A loop cysteine, with an isoleucine nearby, marks the site that this antibody Fv is modelled to cover on a DUF2829 domain-containing protein from Streptomyces. All structures here are predicted, and each effect comes from comparing computed scores for the interface, not from measurement.

Target sequence: MQALAEQAKHREEGMLHPTVDSMDYSEALRALKSGCCITRASWLEPGKYVYWVPPSSKRTPDGEVRDFVGYAVFVRPHKGERGGAEPWLPSFDALNADDWEIVDFGT

Starting Fv: VH: EVQLVQSGAEVKKPGESLKISCKGSGYDFLFSWTGWVRQMPGKGLEWMGIIIPVSSYIRYSPSFQGQVTISADKSITTAYLQWSSLKASDTAMYYCARFSTYDGERSQHWGQGTLVTVSS VL: DIVMTQTPLSSPVTLGQPASISCRSSQSLVDFLGRTELYWLQQRPGQPPRLLIYEASKRDSGVPDRFSGSGAGTDFTLKISRVEAEDVGVYYCMQFLNFRLTFGGGTKVEIK

Numbering runs sequentially along each chain rather than by an antibody scheme. At the start, VH Trp33 rests on that cysteine, target Cys36, while CDR-H2 spans target Asp21, Met23, Glu27, Ile102 and Asp104. CDR-H1 and CDR-H3 meet the target helix around Arg30 and Ser34, and CDR-L1 reaches target Tyr51 and Pro54. Each trial modifies the best design so far, called the reference.

Trial 1 combines VH Ile52→Tyr and VH Val54→Phe in CDR-H2. The isoleucine only grazes target Cys36 and Ile102, while the valine lies against target Met23 and Glu27. The pair is predicted to destabilize the complex severely. No reliable pose emerges; two new rings may crowd the loop, though neither can be blamed alone.

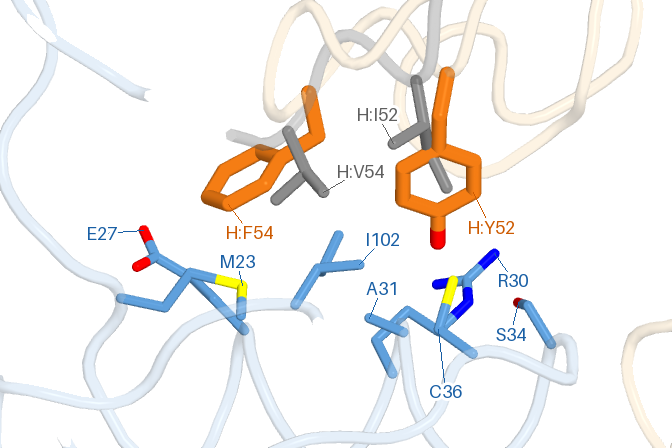
VH Ile52→Tyr and Val54→Phe, with old side chains in gray, new ones in orange, and target residues including Met23, Glu27, Cys36 and Ile102 in blue. In every panel, a dashed line is a polar contact in that particular model; the text goes by what most predictions agree on, which may be fewer bonds.

Trial 2 makes VH Ser55→Leu and VL Leu33→Ser. The serine touches target Met23 and hydrogen bonds, backbone to backbone, with target Asp21; the CDR-L1 leucine covers target Pro54. Affinity is expected to fall sharply. The Fv cannot be placed with confidence, perhaps because leucine is too bulky where the backbones meet, or because VL gives up a nonpolar contact.

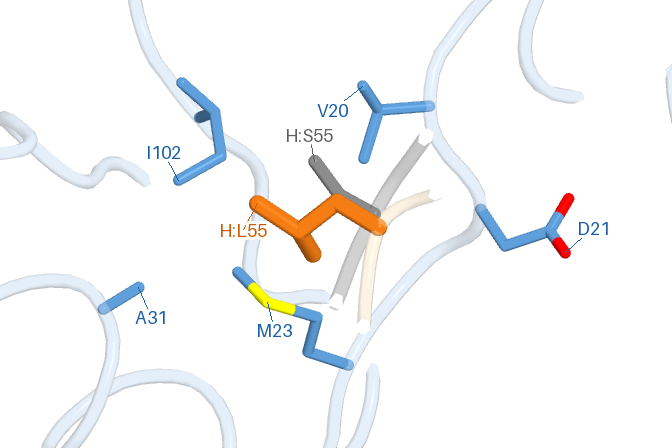
VH Ser55→Leu beside target Asp21, Met23 and Ile102.

Trial 3 tests VH Ser56→His and VH Arg59→Gln. The serine hydrogen bonds to target Asp21, and the arginine forms a salt bridge with target Asp104. By the score, little changes, and the reference stays. Histidine preserves the hydrogen bond, whereas glutamine hardly reaches Asp104, suggesting that the salt bridge is dispensable here or that histidine offsets its loss.

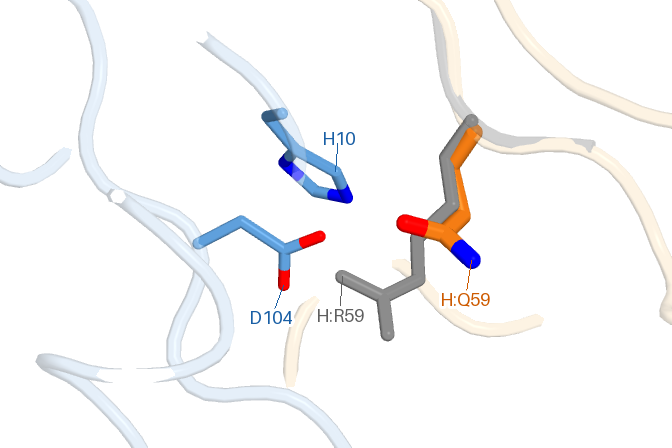
VH Arg59→Gln with target His10 and Asp104, the old binder overlaid on the new pose.

Trial 4 pairs VH Ile52→Phe with VH Ser55→Ala, replacing the residue that skims target Cys36 and Ile102 and the one beside target Asp21 and Met23. This is expected to enhance affinity, and both replacements enter the reference. Phenylalanine nestles against target Ala31, Ser34, Cys36 and Ile102, while alanine keeps the serine's contacts and adds Ile102. VL Phe99 also gains target Gly35, although some packing elsewhere lapses, including VH Val54 on target Met23. Better filling of a mostly nonpolar patch is the likely reason. Since a ring fits at VH 52, the trouble in trial 1 probably lies with the tyrosine hydroxyl or with VH Phe54.

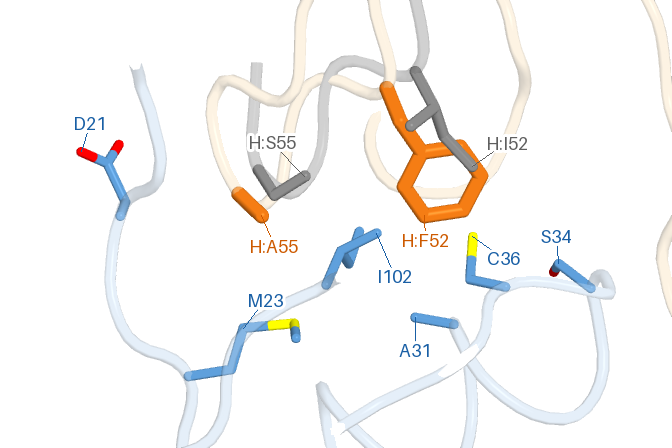
VH Ile52→Phe and Ser55→Ala among target Asp21, Met23, Ala31, Ser34, Cys36 and Ile102.

Trial 5 introduces VH Ala55→Phe and VL Phe32→Ile. The alanine sits against target Asp21, Met23 and Ile102, and the VL ring leans on target Tyr51. The variant is far inferior by the score and has no dependable pose. A ring may not fit in the alanine's space, and losing the aromatic partner of Tyr51 could add to the cost.

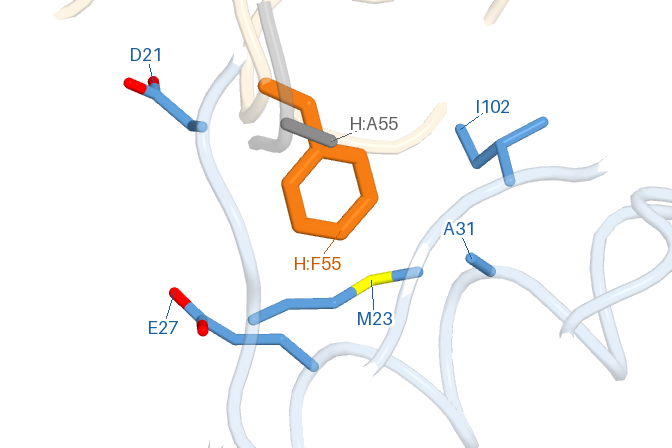
VH Ala55→Phe near target Asp21, Met23 and Ile102.

In trial 6, VH Ser56→Gly and VH Arg59→Glu alter the hydrogen bond partner of target Asp21 and the salt bridge partner of target Asp104. Together they are expected to hurt. Glycine only brushes target Thr19, Val20 and Asp21, glutamate puts a negative charge beside Asp104, and VL Phe99 leaves target Gly35. Given that glutamine is tolerated in trial 3, repulsion or the missing hydrogen bond seems a likelier cause than the lost salt bridge alone.

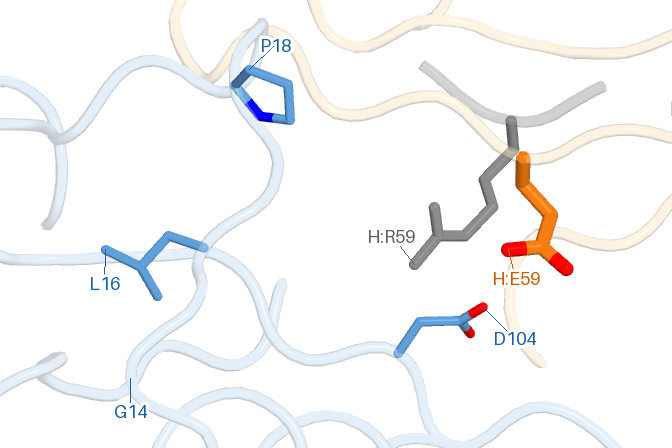
VH Arg59→Glu with target Gly14, Leu16, Pro18 and Asp104.

Trial 7 brings together VH Phe31→Arg, VH Arg59→Glu and VH Tyr102→Phe. In the reference, the CDR-H1 phenylalanine lies across target Glu27 and Arg30, the arginine pairs with target Asp104, and the CDR-H3 tyrosine rests on target Lys33. A large reduction in affinity is predicted. There is no trustworthy pose to inspect, but like charges facing both Arg30 and Asp104 are a plausible cause.

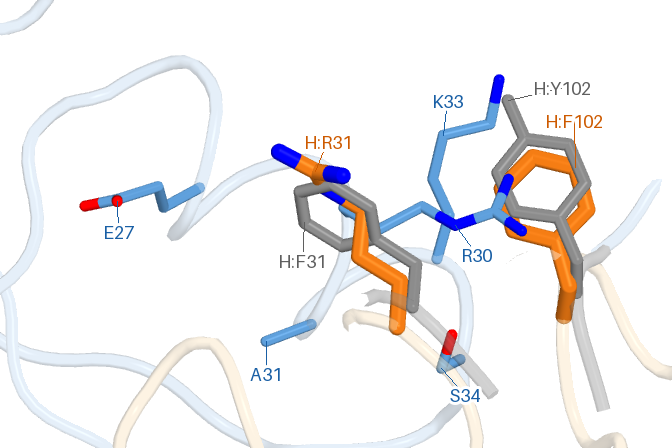
VH Phe31→Arg and Tyr102→Phe along target Glu27, Arg30 and Lys33.

Trial 8 comprises VH Val54→Leu, VH Phe99→Leu and VH Ser100→Asp. The valine touches target Glu27; the two CDR-H3 residues have no lasting contact with the target. The result is inferior by the score. VH Leu54 reaches both target Met23 and Glu27, and CDR-H3 gains packing on target Trp52 and Pro54, while VH Ala55 loses Met23. These contacts do not readily explain the decline, which may reflect altered support for CDR-H3.

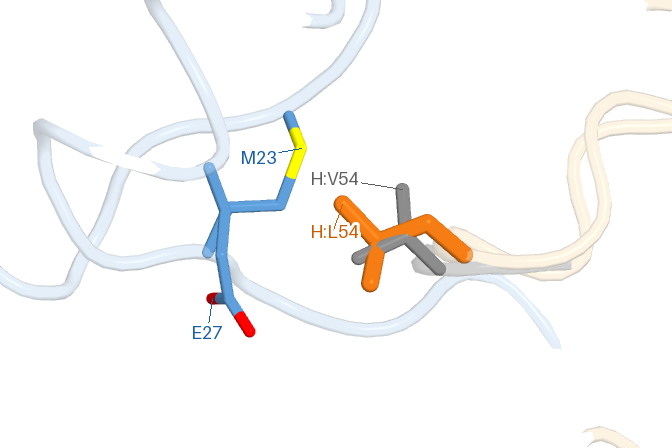
VH Val54→Leu beside target Met23 and Glu27.

Trial 9 makes VH Val54→Asp, VH Asp103→Gly and VL Phe32→Tyr. The valine contacts target Glu27 and the phenylalanine target Tyr51. VH Asp103 shares a backbone hydrogen bond with target Lys33, hydrogen bonds to target Trp52 and lies against target Pro55. The set is expected to hurt badly, and it yields no convincing pose. An acid next to Glu27 may be repelled, and glycine may loosen CDR-H3.

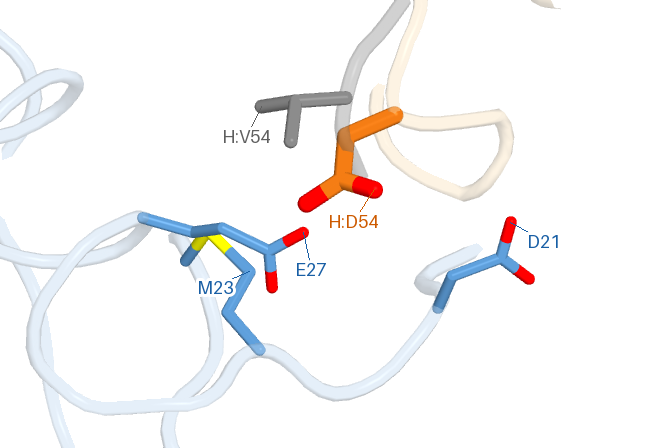
VH Val54→Asp, overlaid on the reference pose, with target Asp21, Met23 and Glu27.

Trial 10 couples VH Ala55→Phe, at the contact with target Asp21, Met23 and Ile102, with VH Arg59→Gln, at the salt bridge to target Asp104. The prediction is a strongly destabilized complex, with the Fv's placement uncertain. Because the glutamine is tolerated in trial 3, suspicion falls on bulk at VH 55, consistent with trials 2 and 5.

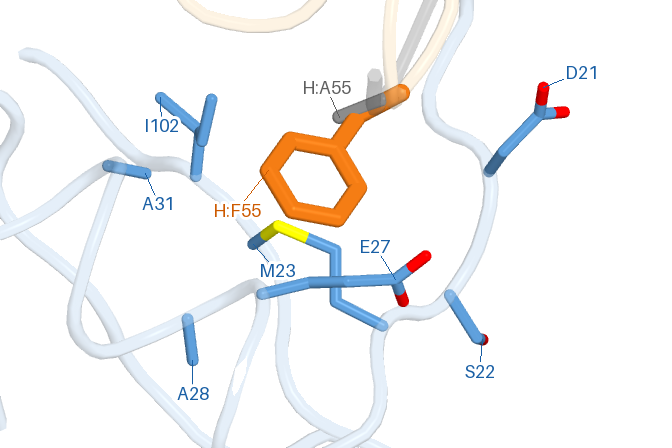
VH Ala55→Phe, overlaid on the reference pose, near target Asp21, Met23, Ala31 and Ile102.

Trial 11 tests VH Phe31→Asn and VH Tyr57→Arg. The phenylalanine covers target Glu27 and Arg30. The tyrosine lies over target Val20, Ile102 and Asp104, hydrogen bonding to the backbone and side chain of the last. These replacements are expected to reduce affinity greatly. No pose is well supported, plausibly because neither polar newcomer can supply the broad packing surface of a ring.

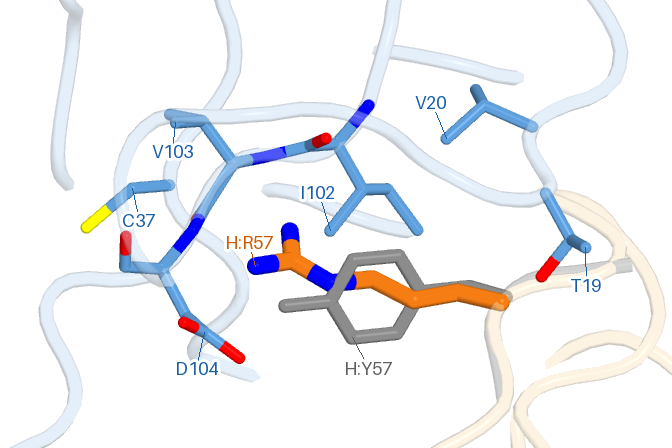
VH Tyr57→Arg, overlaid on the reference pose, near target Val20, Ile102 and Asp104.

Trial 12 joins VH Val54→Glu to VL Arg35→Leu. The valine rests on target Glu27, and the arginine just reaches target Pro54. By the score, this variant is far inferior, and its pose is unresolved. As in trial 9, an acid facing Glu27 is a reasonable suspect, though the VL replacement may contribute.

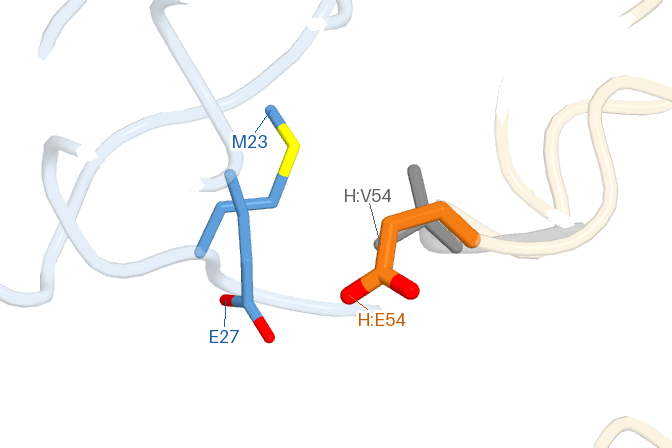
VH Val54→Glu next to target Met23 and Glu27.

Trial 13 makes VH Asp28→Asn and VH Ile58→Leu. The aspartate forms a salt bridge with target Arg30, and the isoleucine grazes target Thr19. Predicted affinity is about the same, so neither replacement is kept. Asparagine retains only a faint contact with Arg30, leucine has no persistent one with the target, and VH Tyr102 picks up Arg30. The salt bridge may be worth little, or the new packing may compensate.

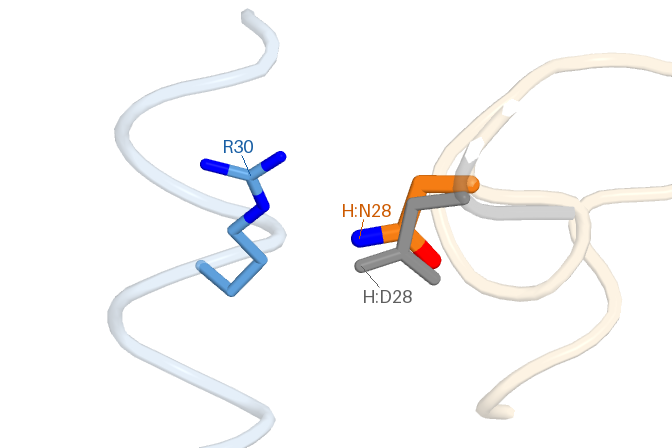
VH Asp28→Asn with target Arg30.

Trial 14 combines VH Ile58→Val, at the glancing contact with target Thr19, and VH Asp103→Asn, at the contact with target Lys33, Trp52 and Pro55. The pair is predicted to stabilize the complex and is carried forward. Asparagine keeps the aspartate's interactions, and valine makes no consistent target contact, so the contacts leave the gain unexplained. One possibility is that a neutral amide costs less to shield from water than a carboxylate.

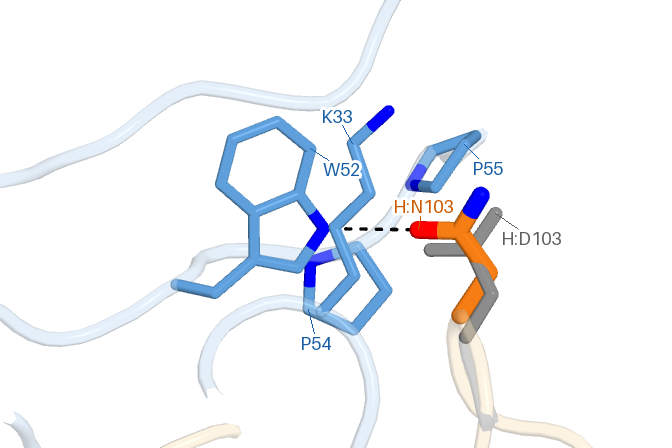
VH Asp103→Asn among target Lys33, Trp52, Pro54 and Pro55.

Trial 15 introduces VH Arg59→Lys, VH Glu105→Arg and VL Phe99→His. VH Arg59 pairs with target Asp104, the glutamate has no regular target partner, and the CDR-L3 phenylalanine sits on target Gly35. The combination is expected to help and becomes the reference. Lysine retains the salt bridge and also packs against Asp104, while histidine hydrogen bonds to Asp104 and the Gly35 backbone. VH Arg105 still lacks a steady partner, but VH Phe31 and Trp33 regain target Ala31 and Cys36, respectively. A richer polar network around Asp104 may explain the gain, although no replacement is isolated.

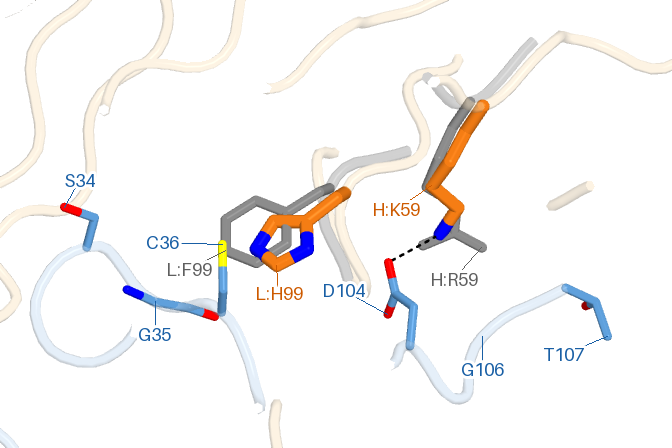
VL Phe99→His and VH Arg59→Lys around target Gly35, Cys36 and Asp104.

The best design overall carries the replacements from trials 4, 14 and 15. It is far superior to the start by the score, and its interface is predicted with confidence.

Final Fv: VH: EVQLVQSGAEVKKPGESLKISCKGSGYDFLFSWTGWVRQMPGKGLEWMGIIFPVASYVKYSPSFQGQVTISADKSITTAYLQWSSLKASDTAMYYCARFSTYNGRRSQHWGQGTLVTVSS VL: DIVMTQTPLSSPVTLGQPASISCRSSQSLVDFLGRTELYWLQQRPGQPPRLLIYEASKRDSGVPDRFSGSGAGTDFTLKISRVEAEDVGVYYCMQFLNHRLTFGGGTKVEIK

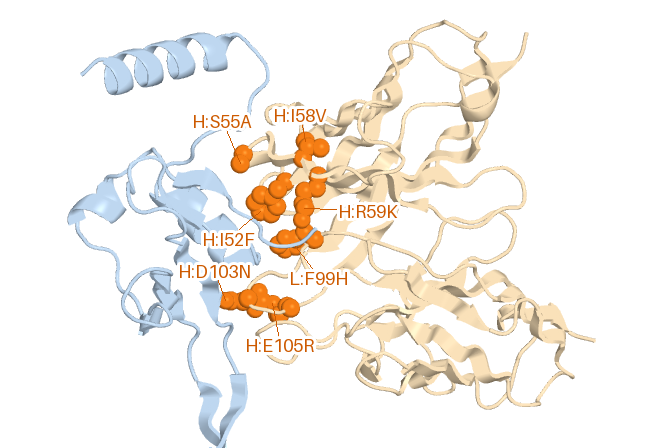
The final complex, with the target in pale blue, the binder in pale orange, and side chains that differ from the start as orange spheres.

The predictions favor a closely fitted nonpolar center: phenylalanine at VH 52 against target Cys36 and Ile102, and a small residue such as alanine at VH 55, where the backbone meets target Asp21. Around it, they favor keeping valine at VH 54 and the rings at VH 31, VH 57 and VL 32. The preferred polar contacts are a hydrogen bond from VH 56 to target Asp21, asparagine at VH 103 by target Lys33 and Trp52, and lysine at VH 59 with histidine at VL 99 around target Asp104. Since the replacements come in groups, these preferences are inferences, as are the things to avoid: bulk at VH 55, acids at VH 54 or VH 59 facing target Glu27 or Asp104, and the loss of aromatic packing.